A helical minibinder against archaeal ribonuclease P protein component 3

The target is ribonuclease P protein component 3 from Archaea, or possibly one domain of it: MEQILIREDNFDRARKLIKENSEKDIIFSSDDEETARKVLEKENIKMLLLNQAGRKDFQKQRNSGFNHVLAKLAKKKNIIIGINFDEIIEAEEKEKLKILARIKQNIKICNKNKLKMKFIIQNPKNKRNILGLKSLALILGMPTDMIKDL

The starting design is a minibinder of 91 residues: MSSRERALRLLEEMMKSVPPDSPIGRFAKEMYEDVRNGRVDKERYQKYLVKAVDLFEREDISTNRPVNKFLIAFFRELDKYLEEERRRRRQ

Structure prediction before any mutation:
Amino acid sequence: MEQILIREDNFDRARKLIKENSEKDIIFSSDDEETARKVLEKENIKMLLLNQAGRKDFQKQRNSGFNHVLAKLAKKKNIIIGINFDEIIEAEEKEKLKILARIKQNIKICNKNKLKMKFIIQNPKNKRNILGLKSLALILGMPTDMIKDL
Amino acid sequence: MSSRERALRLLEEMMKSVPPDSPIGRFAKEMYEDVRNGRVDKERYQKYLVKAVDLFEREDISTNRPVNKFLIAFFRELDKYLEEERRRRRQ
Repeated sequence: MEQILIREDNFDRARKLIKENSEKDIIFSSDDEETARKVLEKENIKMLLLNQAGRKDFQKQRNSGFNHVLAKLAKKKNIIIGINFDEIIEAEEKEKLKILARIKQNIKICNKNKLKMKFIIQNPKNKRNILGLKSLALILGMPTDMIKDL
Repeated sequence: MSSRERALRLLEEMMKSVPPDSPIGRFAKEMYEDVRNGRVDKERYQKYLVKAVDLFEREDISTNRPVNKFLIAFFRELDKYLEEERRRRRQ
């Protein structure tokens, strides 16, 4: 089945694109939490991709674009949570620190809510062996039972 | 045995498995000194994660090699240690 990545911050535009591509495996991403919530509730997607680069944290709270409310919605529909691998590799050290911390947080949320996670690699230069990706996920705190589905 | 002591033993095994002047050897020695001297906090942990990612980018670490297994186990113990420290501070 063909995959399509839809990145959209407006719900009405997102819904239109999702419905136009309903025969494909849809990977959806949004920087707007309300749009992500509505898509998880109201639309059919295969994967929610969480991009971490450039996010601004709240005072004393890490902003990873995910939380237990979104996790419960994703679980109801068996939606996979995507990790953007390209930004891990491509980021400079200061941004890479923030990206990794946000991913660790989302791994904990996904584990608690029994969600599956997968790495998404769009840049062919960043392609890695699956065993290497599993090792990285383990270092980031992903439990062994989640690794089997990675 | 404490999470700290287990972490140190894992780093010792890792250092035995590689040349001391290799990227992995130097990394293991740095972590060993920090853990031994109690210099591990959240910021230092995050820097170790970045270094580990850099090693995977260079493909210096194989998932099937003893070094990779020791490194994974080490980060697990360090996670436990830092979580224990957080709980103590919250009481």

The binder's third and fourth helices lie across a helical surface of the target. There, Ile89, Leu97, Leu100, Leu136, Leu138 and Ile139 offer nonpolar contacts, while target Lys96 and Lys104 pair with acidic binder side chains. Every structure and binding effect described here is computed, not measured. Each candidate is made from the best design so far and compared with it.

The first candidate combines p.Glu59Asn, p.Leu71Asn and p.Asp79His. Binder Glu59 has no stable partner, Leu71 rests on target Ile139, and Asp79 forms a salt bridge with target Lys104. The candidate comes out far behind in the prediction. No reliable bound pose emerges, so the loss of a nonpolar contact and a charge pair is only a plausible cause.

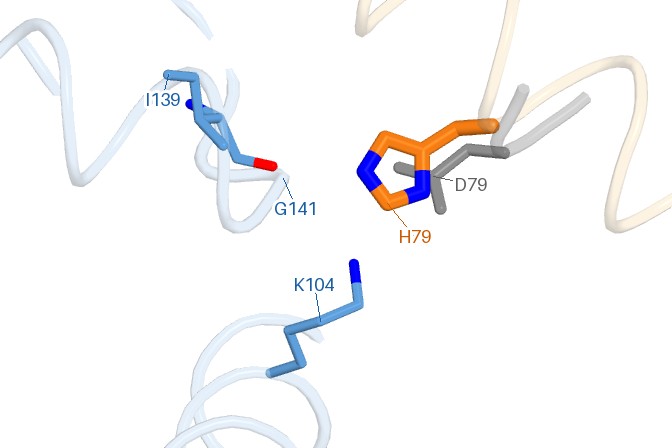
The p.Asp79His edit is laid onto the earlier pose, with the old side chain gray, the new one orange, and target Lys104, Ile139 and Gly141 blue. Only one of the repeated predictions is pictured each time, with dashes for its possible hydrogen bonds; the text goes by what most predictions agree on, which may be fewer bonds.

Next, p.Val53Asp and p.Phe75Leu alter residues that sit against target Leu100 and Ile139, respectively. The calculation strongly disfavors the pair and cannot place the binder with confidence. Burying a carboxylate beside a leucine is probably costly, although removing the aromatic ring may also matter.

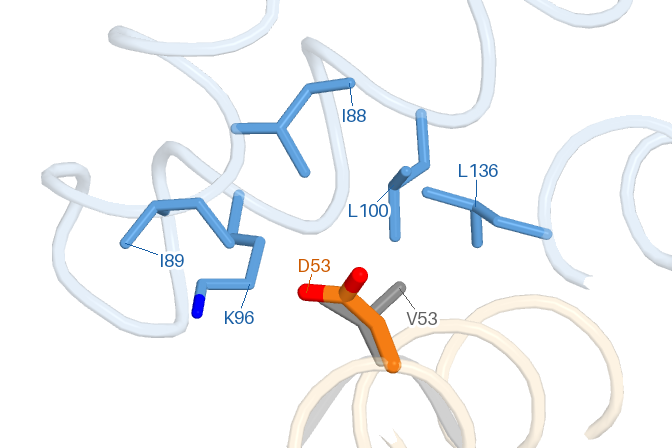
The p.Val53Asp edit is laid onto the earlier pose near target Ile88, Leu100 and Leu136.

In p.Lys42Arg, p.Thr63Asn and p.Leu71Val, the original lysine has no lasting contact, the threonine grazes target Leu131 and Ser135, and the leucine meets target Ile139. The set is predicted to be harmless, but brings no gain and is not kept. Neither Arg42 nor Asn63 engages the target. Val71 still reaches target Ile139, suggesting that a smaller nonpolar side chain suffices there.

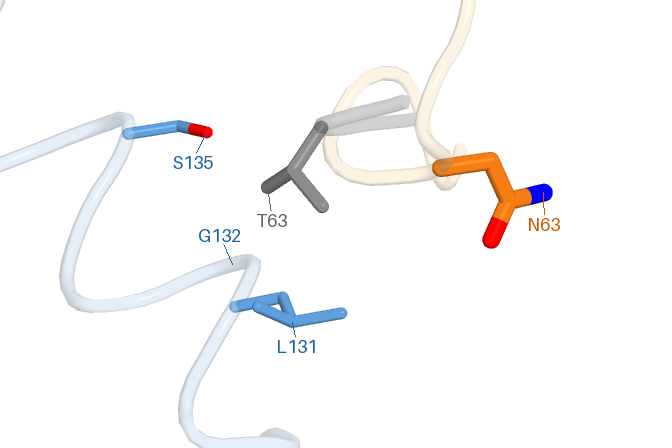
The p.Thr63Asn edit is shown with target Leu131, Gly132 and Ser135.

Another candidate carries p.Phe56Leu, p.Glu59Met and p.Ile72Arg. Binder Phe56 lies on target Leu136, Glu59 is unengaged, and Ile72 covers target Leu138 and Ile139. The modelled interaction gets much weaker. Leu56 meets target Ser135 and Ile139, Met59 finds no partner, and Arg72 retains only target Leu138. A charge on this nonpolar patch may be responsible, as may the missing ring at position 56.

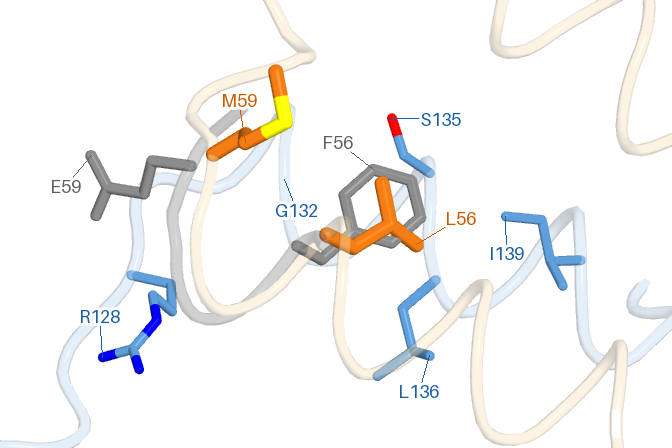
The edits p.Phe56Leu and p.Glu59Met appear with target Arg128, Ser135, Leu136 and Ile139.

The edits p.Phe56Tyr, p.Glu57Lys and p.Ile72Val revisit two of those positions and replace a glutamate that touches target Ile89 and pairs with target Lys96. This candidate comes out ahead in the prediction and becomes the best design so far. Tyr56 contacts target Gly132 and Ile139 and hydrogen-bonds to target Ser135. Lys57 hydrogen-bonds to the backbone of target Ile89, despite the like charge of target Lys96 nearby. Both new residues bond through their backbones to target Arg128, while Val72 rests on target Ser135 and Leu138. The added hydrogen bonds may outweigh the lost salt bridge and other lost contacts, but no single edit can be credited.

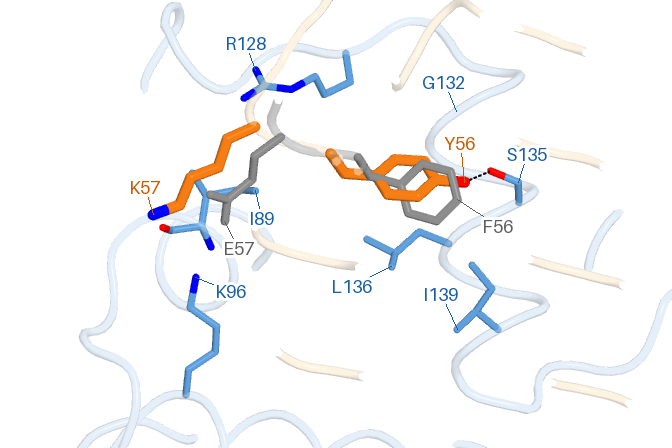
The edits p.Phe56Tyr and p.Glu57Lys appear with target Ile89, Lys96, Arg128 and Ser135.

A single edit, p.Ala52Leu, enlarges a third-helix residue with no persistent target contact. It is predicted to be helpful and is carried forward. Leu52 reaches target Ile139, and binder Val53 and Tyr56 both gain contact with target Leu136. The longer side chain probably fills spare room beside the nonpolar patch.

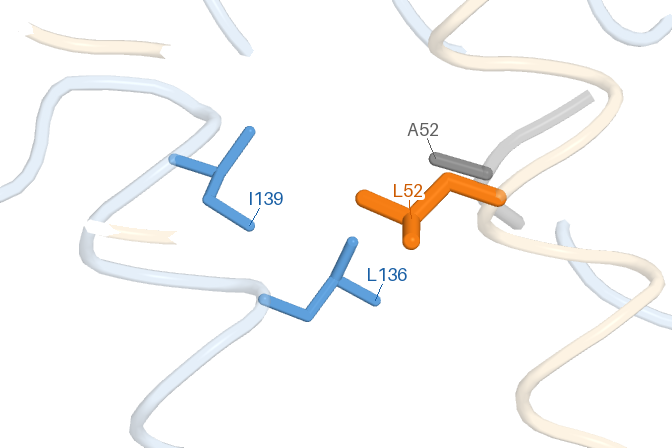
The p.Ala52Leu edit is shown with target Leu136 and Ile139.

The pair p.Leu49Tyr and p.Val53Ile adds bulk nearby. Binder Leu49 only brushes target Leu100, Lys104, Ile139 and Leu140, whereas Val53 nestles among target Ile88, Lys96, Leu100 and Leu136. The modelled interaction gets weaker. Tyr49 settles on target Ile139 and Leu140, but Ile53 trades target Leu100 and Leu136 for Ile89, and binder Asp54 loses its salt bridge. The space around position 53 may be too tight for isoleucine, though the tyrosine could share the blame.

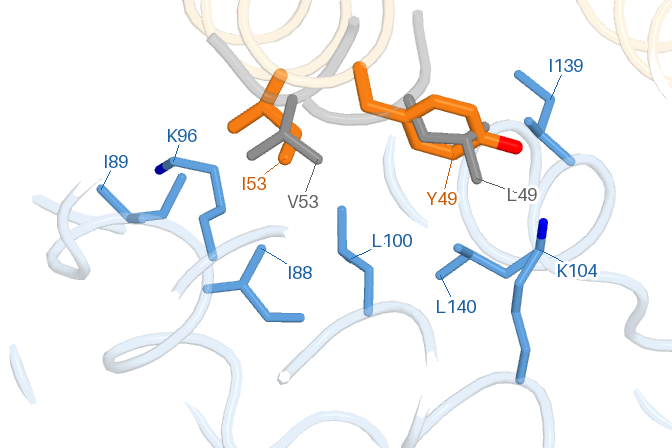
The edits p.Val53Ile and p.Leu49Tyr appear with target Ile88, Ile89, Leu100, Ile139 and Leu140.

With p.Gln46Leu and p.Asp54Asn, the binder replaces a glutamine that skims target Leu97 and the aspartate paired with target Lys96. The calculation favors this candidate, and both edits are kept. Leu46 lies against target Leu97 and Ala101, Asn54 hydrogen-bonds to target Lys96, and binder Tyr45 and Leu49 close onto target Lys104. Extended nonpolar coverage is a likely reason, although the two effects are not separated.

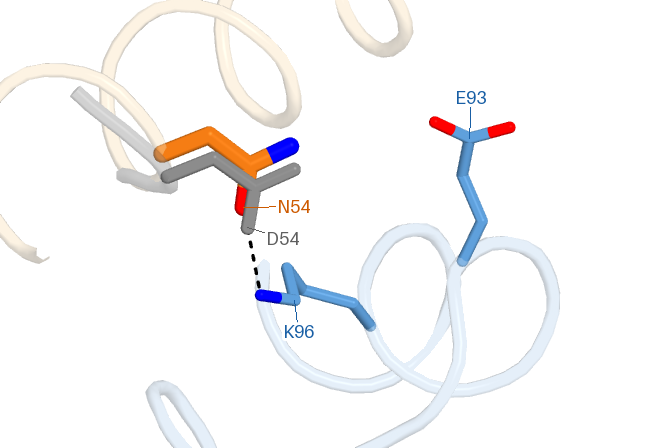
The p.Asp54Asn edit is shown with target Glu93 and Lys96.

The edit p.Asn54Ser then shortens the side chain bonded to target Lys96. The prediction is essentially unchanged, and asparagine stays. Ser54 makes only glancing contact with target Arg128, while neighboring contacts rearrange, so the hydrogen bond appears dispensable.

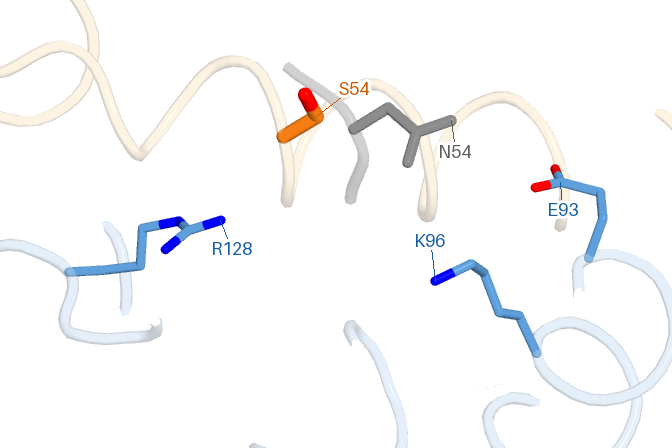
The p.Asn54Ser edit is shown with target Glu93, Lys96 and Arg128.

In p.Lys42Ala, a lysine with no regular target partner is trimmed away. The candidate comes out behind in the prediction. Ala42 is equally unengaged, and the distant binder residues Glu59 and Ser62 lose contacts with the target loop at Arg128 and Asn129. Local contacts do not explain this result.

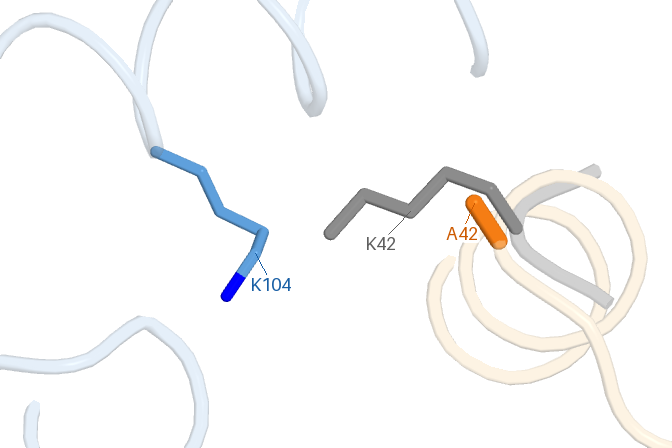
The p.Lys42Ala edit is shown with target Lys104.

The following candidate pairs p.Leu46Lys with p.Lys57Arg. Binder Leu46 covers target Leu97 and Ala101, and Lys57 bonds to target Ile89 and Arg128. Together the edits are predicted to be very harmful. Lys46 scarcely reaches target Leu97, and nearby packing against target Lys104 disappears. Arg57 keeps its bond to target Ile89 but loses the one to Arg128. Charge at position 46 plausibly loosens that part of the helix, though the arginine may contribute.

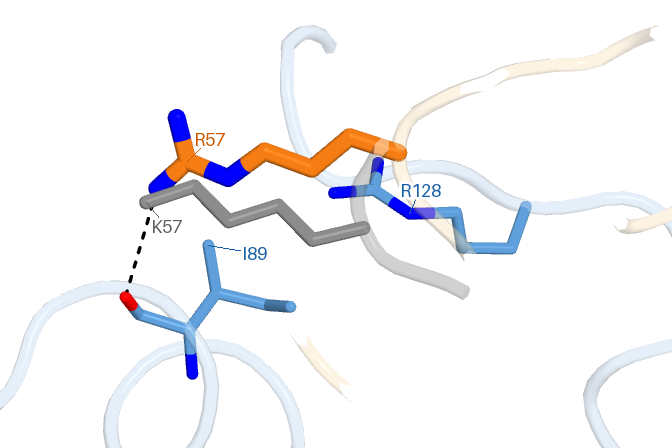
The p.Lys57Arg edit is shown with target Ile89 and Arg128.

The edit p.Glu59Asp shortens a loop residue that by now lies along target Arg128 and Asn129 and hydrogen-bonds to the latter's backbone. It is disfavored by the calculation. Asp59 retains only target Arg128, and binder Lys57 loses its bond to target Ile89. Since the charge is unchanged, reach seems to be what matters.

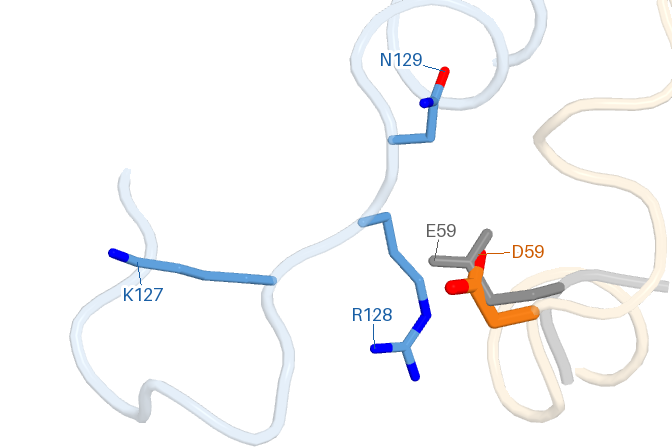
The p.Glu59Asp edit is shown with target Lys127, Arg128 and Asn129.

The set p.Val53Leu, p.Leu71Gln and p.Phe75Ile changes the valine seated among target Ile88, Lys96, Leu100 and Leu136, along with a leucine that now grazes target Ile139 and a phenylalanine that rests on it. The modelled interaction gets far weaker. The binder shifts, with Leu53 meeting target Arg128, Gly132 and Leu136. Gln71 has no stable contact, Ile75 stays on target Ile139, and packing against target Ala101 and Lys104 is lost. Crowding at position 53 would fit this result, but is not isolated.

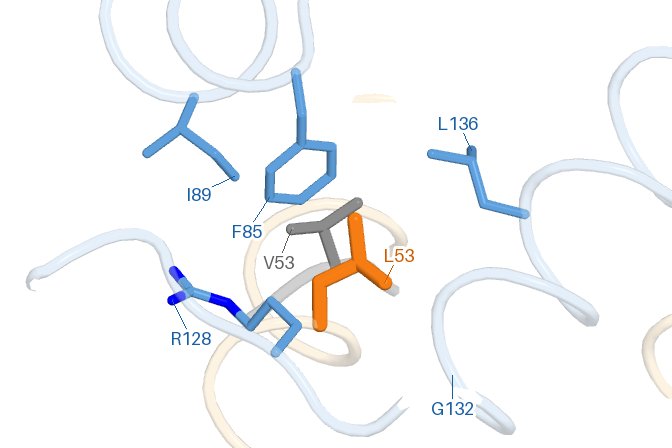
The p.Val53Leu edit appears with target Ile89, Arg128, Gly132 and Leu136, with the old binder laid onto the new pose.

In the fourth helix, p.Pro66Ala replaces a proline that has no sustained contact with the target. The edit is predicted to be harmful. Ala66 has no partner either, yet binder Leu49, Val50 and Leu52 each lose packing. Proline may help set the shape of the binder, but no direct contact accounts for the effect.

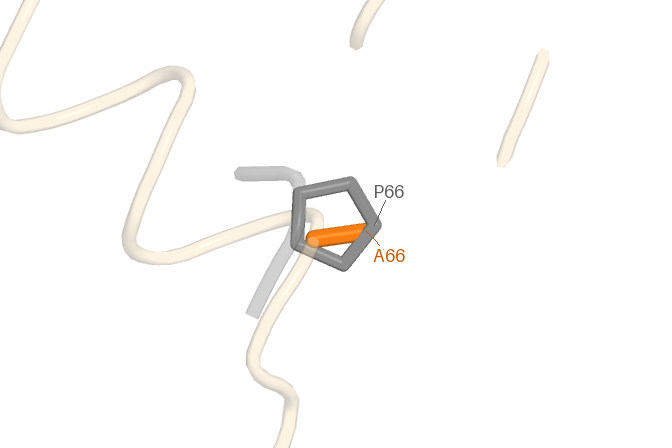
The p.Pro66Ala edit is shown with no target residue close enough to draw.

A further candidate joins p.Glu59Asp, p.Ser62Tyr and p.Asp79Gly. Binder Glu59 holds target Arg128 and Asn129, Ser62 touches target Asn129 and shares a backbone hydrogen bond with target Gly132, and Asp79 now just brushes target Lys104. The candidate falls far behind in the prediction. Tyr62 contacts target Gly132 and hydrogen-bonds to target Arg128, but Asp59 and Gly79 are unengaged and binder Lys57 loses its hydrogen bonds. The tyrosine may disturb the loop and glycine may destabilize the helix, adding to the cost already seen for Asp59.

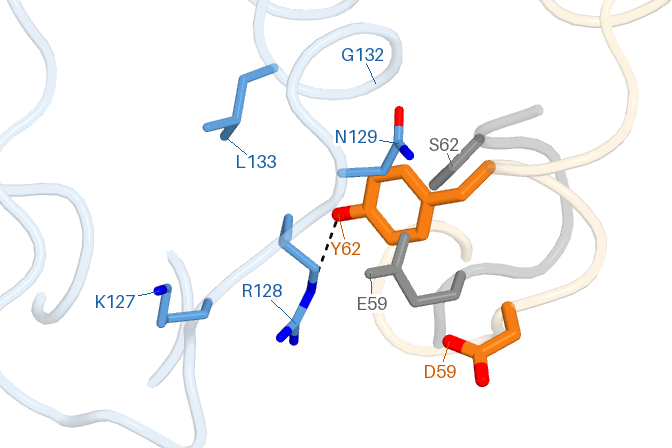
The edits p.Ser62Tyr and p.Glu59Asp appear with target Arg128, Asn129 and Gly132.

The best design overall carries p.Gln46Leu, p.Ala52Leu, p.Asp54Asn, p.Phe56Tyr, p.Glu57Lys and p.Ile72Val. It comes out far ahead of the start in the prediction, with a confidently modelled interface.

Its sequence is: MSSRERALRLLEEMMKSVPPDSPIGRFAKEMYEDVRNGRVDKERYLKYLVKLVNLYKREDISTNRPVNKFLVAFFRELDKYLEEERRRRRQ

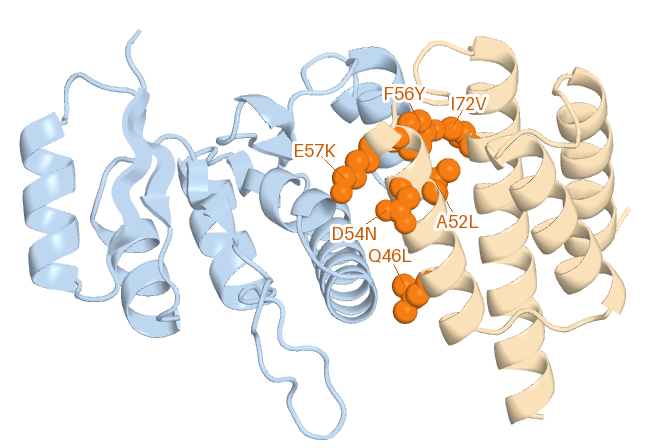
The final complex is shown with the target pale blue, the binder pale orange, and side chains that differ from the start as orange spheres.

Against this target, the predictions favor a closely fitted nonpolar face. Binder Leu52 on target Ile139 is the one gain traced to a single edit. The favored face also has leucine at 46 against target Leu97 and Ala101, a compact valine at 53 against target Leu100 and Leu136, and Val72 and Phe75 around target Ile139. Beside it, the predictions favor tyrosine at 56 near target Ser135, lysine at 57 reaching the backbone of target Ile89, and the full length of glutamate at 59, alongside Ser62, on the target loop at Asn129. Position 54 accepts asparagine or serine, and a salt bridge to target Lys96 appears unnecessary.

The calculation disfavors candidates with charge or extra bulk at binder position 53, positive charge at 46 or 72, or a polar residue at 71, although each of these lessons rests on combined edits. It also disfavors shortening Glu59 and replacing Lys42 or Pro66 with alanine, even though those last two binder residues make no lasting contact with the target.